Q: What chemical problem does this site pose?

A: The target, an MSP domain-containing protein from Strongyloidea, presents strands and loops where leucines, valines and prolines lie among charged and polar residues. A binder must cover the greasy parts while accommodating their water-loving neighbours.

Q: The binder is a nanobody, and both chains are numbered sequentially, without an antibody scheme.

Target: MDDGIICFQNPRLPLLVKSGVTRHWMSNLSDRKLNYKLTLENPNSCFSLDPGQVSGEIGERAHISLIITRKPGPGKEDKMTIEYNGALNGKTIVRMVPVD

Starting nanobody: QVQLQESGGGLVQAGGSLRLSCTTSGFTSSIVVMSWFRQAPGEEREFVGAIVTSTGSTDYADSVKGRFTISRDNAKNTFYLQMNSLKTEDTAVYYCAALTSTSSNLYSYNGYDYWGQGTQVTVSS

Modelled complex:
């Protein structure tokens, strides 16, 4: 489980991603503004992230509505690495699971 | 019409076991998450546990971890809550709830739109 600094709404479960374009709340739970960078593990992923959101700033106690696009058809699990730095530095990994 | 129906509640002595069932019908979209909640008199509905249907991944409230298990039958229309080592504080009406979307807070009862009628579980000392 990740009670870390940057997480999604249900941190003890995988990130569940339907086919098409969906939005997911990624939150900074700390009191500090942070820089973040998102990377998908698989180069042939069924998932893609909005290019404008793969890195940026996320304010103290703020969230972003992360846009994830999933290719049509059956998908394969992937992992997202979230690196953050600034007043706090760290990394976490989120399991991404396609759902119908 | 979408329906969830709980069954299997009843009276049991502390330390005992009980298995609840939740039968689903009428869903036009795939169920993504099935959850169990419980409610004691005067309280809000409390998260008990959840299963992600496609992976079998589960999560449980700390108060029931190690004692309760969620599972699913092979026909995929019935979900179970196996309750072992029951305590008097487990006495409640138990509800199953289903989610067909992905943008909800799964630990809050406000995150679910489909609910069963509930089944009473009473644990005597």
């Amino acid at each position: 489980m990740d009670d870390g600094i940057i997480c999604f709404q249900n941190p003890r479960l995988p990130l569940l991603v339907k086919s098409g374009v969906t939005r997911h709340w990624m939150s900074n739970l700390s009191d500090r503004k942070l820089n973040y960078k998102l990377t998908l593990e698989n180069p042939n992923s069924c998932f893609s992230l909005d290019p404008g959101q793969v890195s940026g700033e996320i304010g103290e106690r703020a969230h972003i509505s992360l846009i994830i696009t999933r290719k049509p058809g059956p998908g394969k699990e992937d992992k997202m690495t979230i690196e953050y730095n600034g007043a706090l530095n760290g990394k976490t990994i989120v399991r991404m699971v396609p759902v119908d | 019409q979408v329906q969830l129906q709980e069954s299997g509640g009843g009276l049991v002595q502390a330390g005992g076991s009980l298995r609840l069932s939740c039968t689903t019908s009428g869903f036009t979209s795939s169920i993504v998450v099935m959850s169990w909640f419980r409610q004691a008199p005067g309280e809000e509905r409390e998260f008990v546990g959840a299963i992600v249907t496609s992976t079998g991944s589960t999560d449980y409230a700390d108060s029931v971890k190690g004692r309760f298990t969620i599972s699913r039958d092979n026909a995929k229309n019935t979900f179970y809550l196996q309750m072992n080592s029951l305590k008097t504080e487990d006495t409640a009406v138990y509800y199953c709830a289903a989610l067909t979307s992905t943008s909800s807070n799964l630990y809050s009862y406000n995150g679910y739109d489909y609910w069963g009628q509930g089944t009473q579980v009473t644990v005597s000392s």

What kind of evidence is there?

A: All structures and binding effects here are computed, and only experiments could confirm them. Each nanobody mutant is compared with the best so far, the working design.

Q: What comes of valine 32 to phenylalanine in CDR1, with threonine 55 to valine in CDR2?

A: This is a much better predicted binder and becomes the working design. Phe32 keeps the contact with target Val99 and also reaches Asp100. Val55 rests against target Val97 as threonine does, but with a methyl replacing the hydroxyl. Both plausibly improve nonpolar packing, though their contributions cannot be separated.

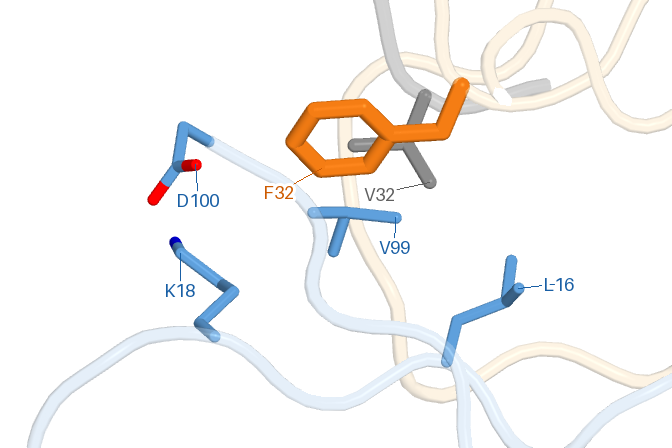
Valine 32 to phenylalanine near target Val99 and Asp100, with the old side chain gray, the new one orange and target residues blue. The close-ups each come from a single predicted structure, whose polar contacts are dashed; some don't hold up in repeat predictions, and the text doesn't count them.

Q: And serine 103 to aspartate, in CDR3?

A: By the model, it is more likely to bind, so Asp103 is carried forward. Either residue only grazes target Gln9 and Arg23. Attraction between the new negative charge and that arginine may help, but the contacts show no difference.

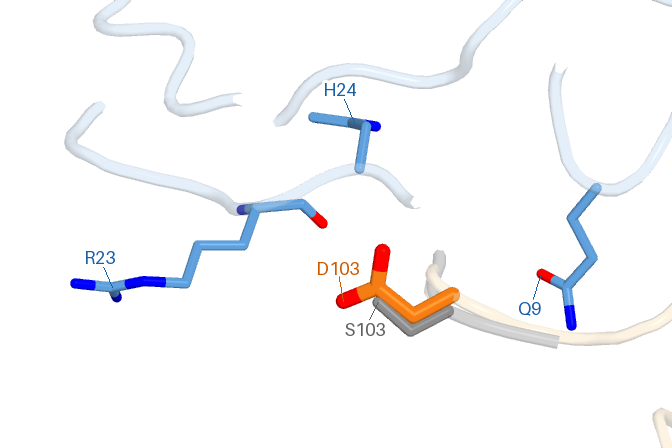
Serine 103 to aspartate near target Gln9, Arg23 and His24.

Q: What about valine 55 to isoleucine with aspartate 103 to asparagine?

A: The mutant is a poorer predicted binder. Ile55 adds target Pro14 to its Val97 contact, but binder Val52 loses target Leu16. Asn103 stays peripheral, now also brushing target His24. Either the extra bulk or the missing charge could be responsible.

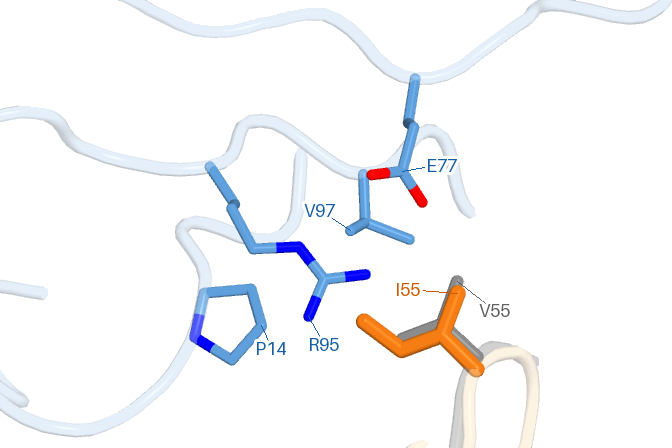
Valine 55 to isoleucine near target Pro14, Arg95 and Val97.

Q: How does valine 52 to tyrosine fare, in CDR2?

A: Binding is less likely, by the model. Tyr52 reaches beyond target Leu16 to Pro14 and Val97, and the nanobody shifts. Despite new hydrogen bonds to target Asp100, binder Val55, Ser57 and Asp59 lose their packing against target Val97, Pro14 and Arg12, respectively. The large ring seems to displace its neighbours.

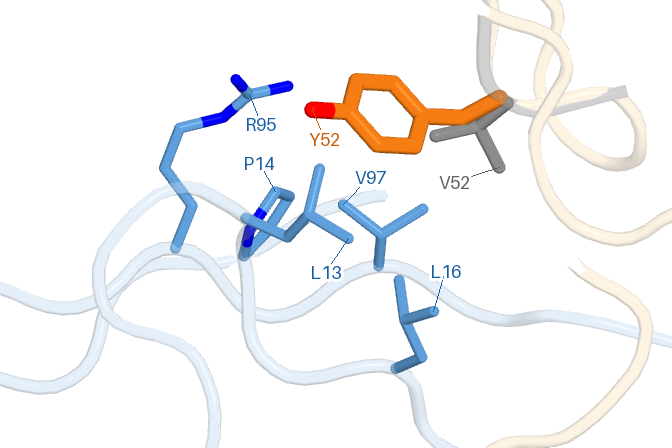
Valine 52 to tyrosine near target Pro14, Leu16 and Val97, with the old binder laid onto the new pose.

Q: And serine 30 to histidine in CDR1, with serine 104 to asparagine in CDR3?

A: That gives a much poorer predicted binder, with no reliable placement on the target. In the working design, Ser30 skims target Asp100 and Ser104 makes a backbone hydrogen bond with target Asn10. Disturbing that bond is one possible cause, but neither substitution is isolated.

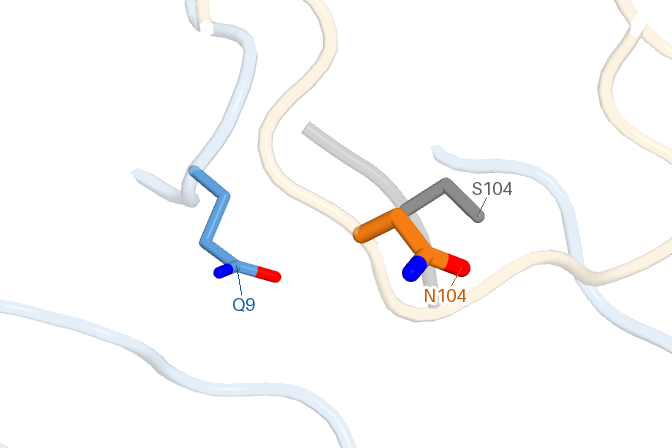
Serine 104 to asparagine near target Gln9.

Q: What of serine 104 to valine with tyrosine 107 to phenylalanine, both in CDR3?

A: The model makes this mutant far less likely to bind and cannot settle on a pose. The original residues meet target Asn10 and, for Tyr107, Pro11. Branching at 104 or the loss of either hydroxyl might upset the fit against that loop.

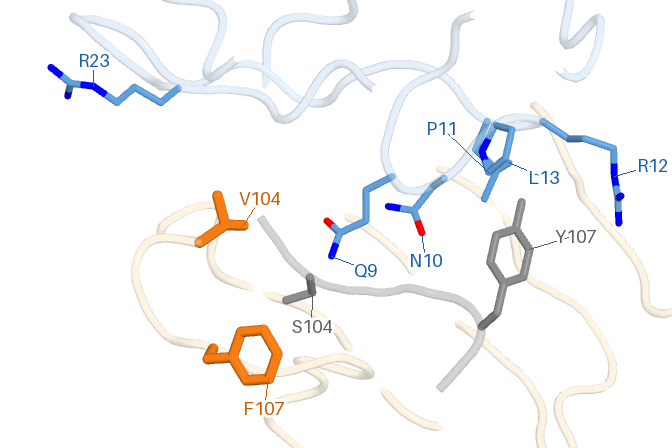
Serine 104 to valine and tyrosine 107 to phenylalanine, laid onto the earlier pose near target Asn10 and Pro11.

Q: Suppose tyrosine 107 to phenylalanine comes with aspartate 103 to serine?

A: It is a much poorer predicted binder. Phe107 only brushes target Asn10 and Pro11, and Ser103 loses its light contact with target Arg23. Binder Tyr60 also loses a backbone hydrogen bond to target Arg12, although binder Asp62 gains a salt bridge there. Undoing the favorable aspartate probably explains part of the decline.

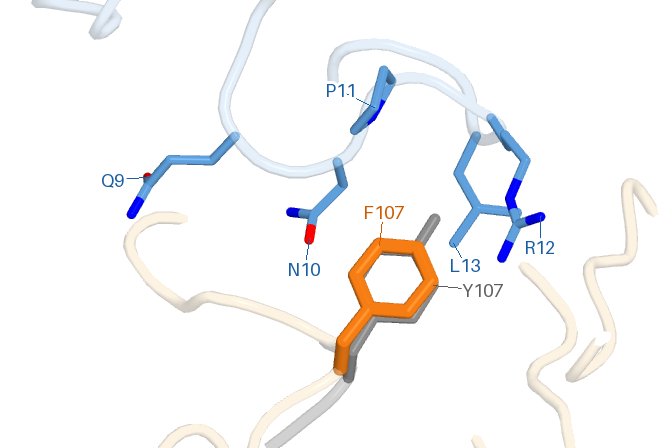
Tyrosine 107 to phenylalanine near target Asn10, Pro11 and Arg12.

Q: And phenylalanine 32 to threonine with aspartate 103 to serine?

A: This pair is less likely to bind, by the model. Thr32 keeps target Val99 but no longer reaches Asp100, and Ser103 has no lasting contact. Shorter reach and lost charge may both contribute.

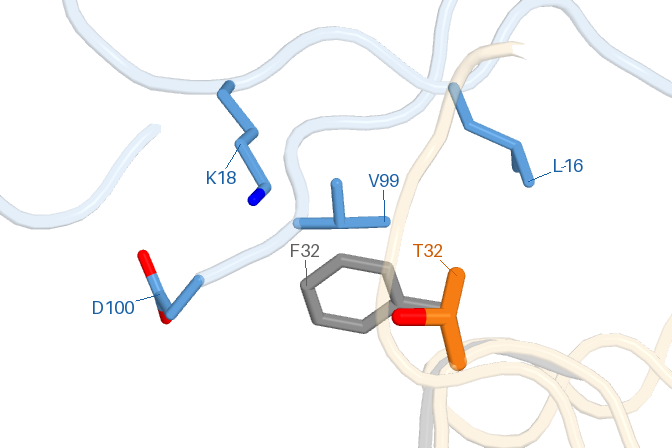
Phenylalanine 32 to threonine near target Val99 and Asp100.

Q: What happens with threonine 102 to valine and leucine 106 to valine, in CDR3?

A: The result is a better predicted binder, and both valines join the working design. Their partners are unchanged: target Leu16 and Lys18 for position 102, and target Asn10 and Leu13 for 106, including a backbone hydrogen bond to Asn10. Binder Val52 gains contact with target Leu13. A less polar 102 may suit the leucine and the lysine's hydrocarbon stem, while a smaller 106 may let neighbours settle closer.

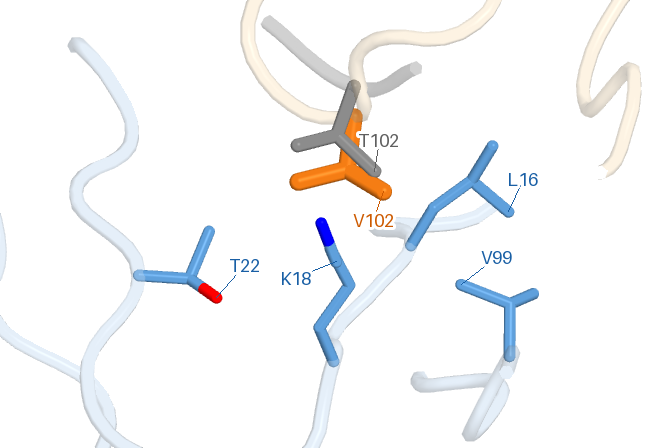
Threonine 102 to valine near target Leu16 and Lys18.

Q: How about valine 52 to glutamine with aspartate 59 to threonine, in CDR2?

A: By the model, binding becomes far less likely. Gln52 keeps valine's partners and adds a hydrogen bond to the backbone of target Pro14. Thr59 retains target Leu13 but loses Arg12, salt bridge included. The new bond apparently cannot offset losing that charge pair, placing an amide on a greasy patch, or both.

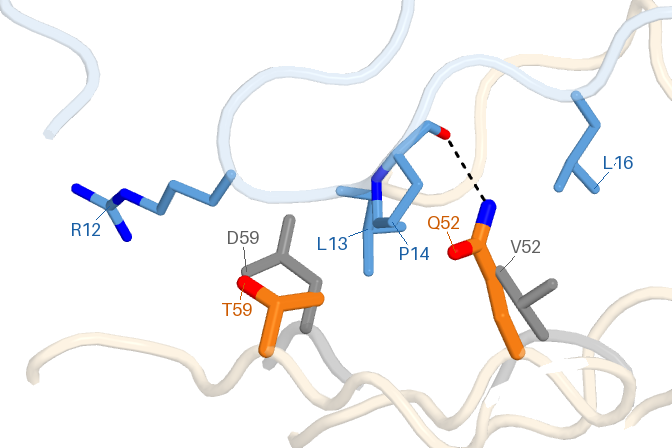
Valine 52 to glutamine and aspartate 59 to threonine near target Arg12, Leu13, Pro14 and Leu16.

Q: And phenylalanine 32 to valine with aspartate 59 to glutamine?

A: Together they make a much poorer predicted binder. Where Phe32 lies against target Lys18, Val99 and Asp100, valine merely grazes target Leu16. Gln59 still touches target Arg12 and Leu13 but cannot form the salt bridge. Both losses plausibly matter.

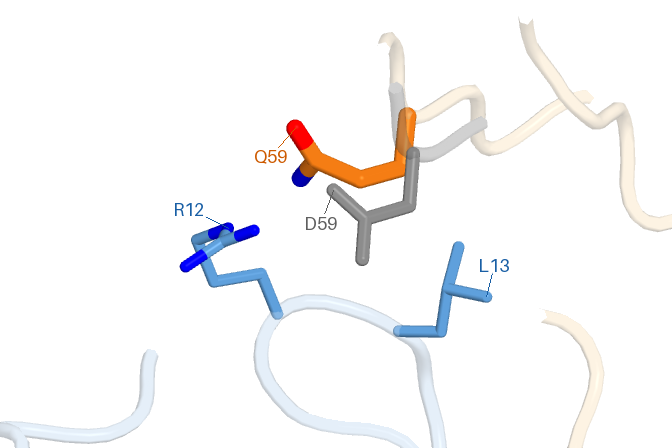
Aspartate 59 to glutamine near target Arg12 and Leu13.

Q: What does tyrosine 107 to histidine do alone?

A: The mutant is about as likely to bind, by the model, and the working design keeps tyrosine. His107 gives up the packing against target Asn10 and Pro11 and finds no stable partner, which suggests that this packing is dispensable.

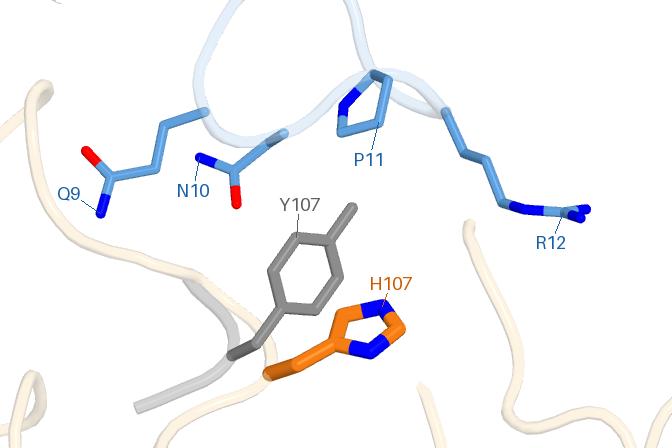
Tyrosine 107 to histidine near target Asn10 and Pro11.

Q: And valine 52 to tyrosine with valine 102 to serine?

A: This is a far poorer predicted binder, lacking a dependable pose. Both valines touch target Leu16 in the working design, so crowding one side of it while removing nonpolar surface from another may undermine the patch.

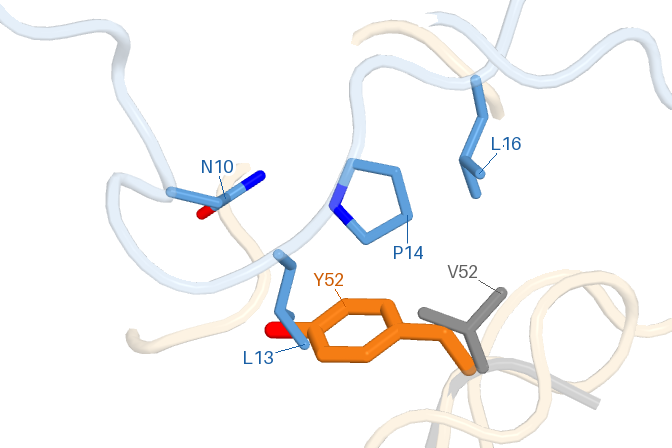
Valine 52 to tyrosine, laid onto the earlier pose near target Leu13, Pro14 and Leu16.

Q: What about valine 106 to tryptophan?

A: The model rates it less likely to bind. Trp106 preserves valine's contacts and adds target Leu16, but binder Val52 loses target Leu13. As with leucine here, a larger side chain seems to compete with Val52 for space.

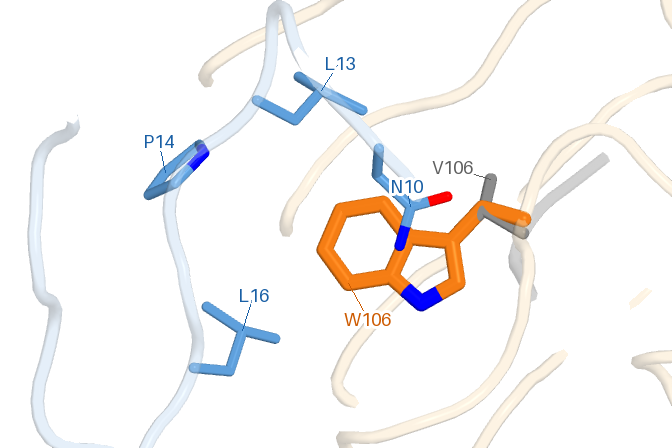
Valine 106 to tryptophan near target Asn10, Leu13 and Leu16.

Q: How do serine 57 to methionine in CDR2 and asparagine 105 to lysine in CDR3 fare?

A: They yield a much poorer predicted binder. Met57 stays against target Pro14 but loses serine's hydrogen bond to target Arg95. Lys105 still meets target Gln9, while bringing positive charge toward an arginine-rich site. Either change could be costly.

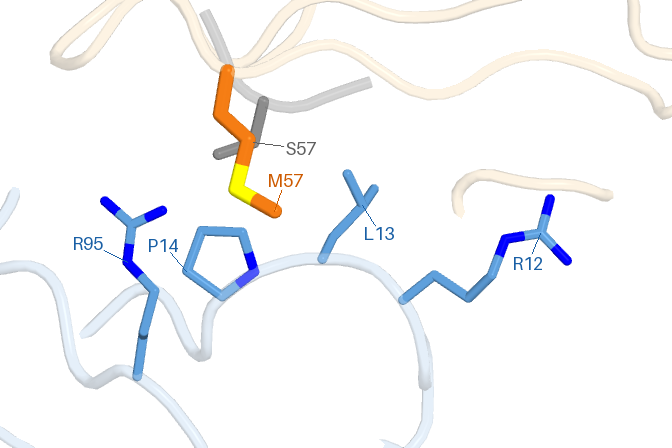
Serine 57 to methionine near target Pro14 and Arg95.

Q: And valine 102 to serine with valine 106 to isoleucine?

A: Binding is far less likely, by the model. Both positions keep their partners, so the contacts do not explain it. Serine may cover target Leu16 less well, or isoleucine may fit awkwardly beside target Leu13.

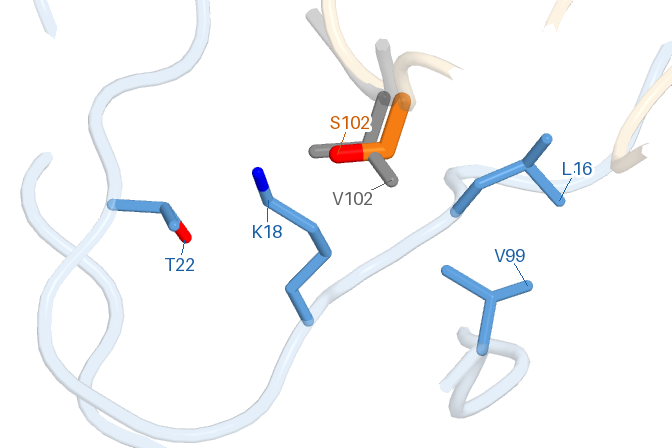
Valine 102 to serine near target Leu16 and Lys18.

Q: What of phenylalanine 32 to isoleucine with tyrosine 107 to phenylalanine?

A: The mutant is a much poorer predicted binder. Ile32 holds only target Val99, losing Lys18 and Asp100, and Phe107 keeps target Asn10 but loses Pro11. Since histidine sheds the packing at 107 harmlessly, the cause may be the missing ring at 32 or a wholly nonpolar ring at 107.

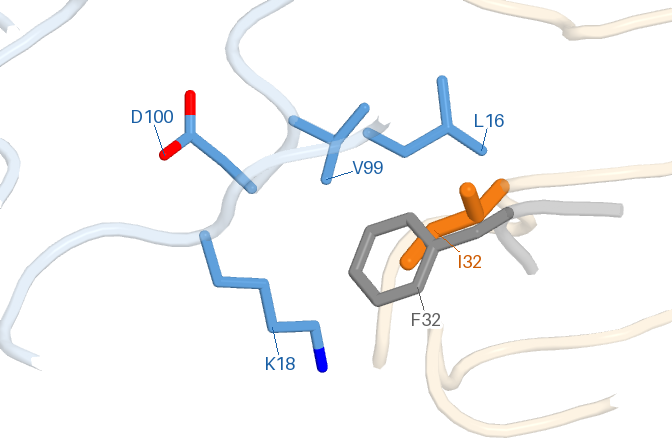
Phenylalanine 32 to isoleucine near target Lys18, Val99 and Asp100.

Q: Which design comes out best overall?

A: The one carrying Phe32, Val55, Val102, Asp103 and Val106, a much better predicted binder than the start, with a confidently modelled interface.

Its sequence: QVQLQESGGGLVQAGGSLRLSCTTSGFTSSIFVMSWFRQAPGEEREFVGAIVTSVGSTDYADSVKGRFTISRDNAKNTFYLQMNSLKTEDTAVYYCAALTSVDSNVYSYNGYDYWGQGTQVTVSS

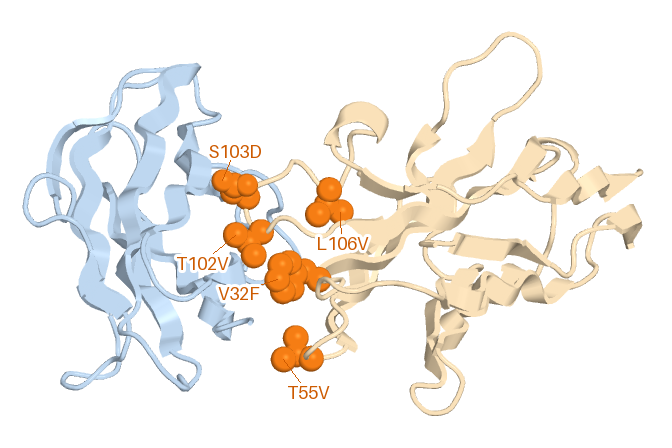
The final complex, with the target pale blue, the binder pale orange and side chains that differ from the start as orange spheres.

Q: So what does this target want from a binder?

A: The predictions favor compact nonpolar side chains at binder positions 52, 102 and 106 around target Leu13, Pro14 and Leu16, and at 55 against target Val97. They favor an aromatic ring at 32, spanning target Lys18, Val99 and Asp100. Around that packing, they prefer binder Asp59 paired with target Arg12, Ser57 bonded to target Arg95, Asp103 near target Arg23, and backbone hydrogen bonds from Ser104 and Val106 to target Asn10.

They disfavor bulky rings at 52 or 106, serine at 102 and removing either aspartate. Position 107 accepts tyrosine or histidine, whereas phenylalanine appears only in much poorer predicted binders. Many of these preferences rest on paired substitutions, so those tested singly, at 52, 103 and 106, are the clearest.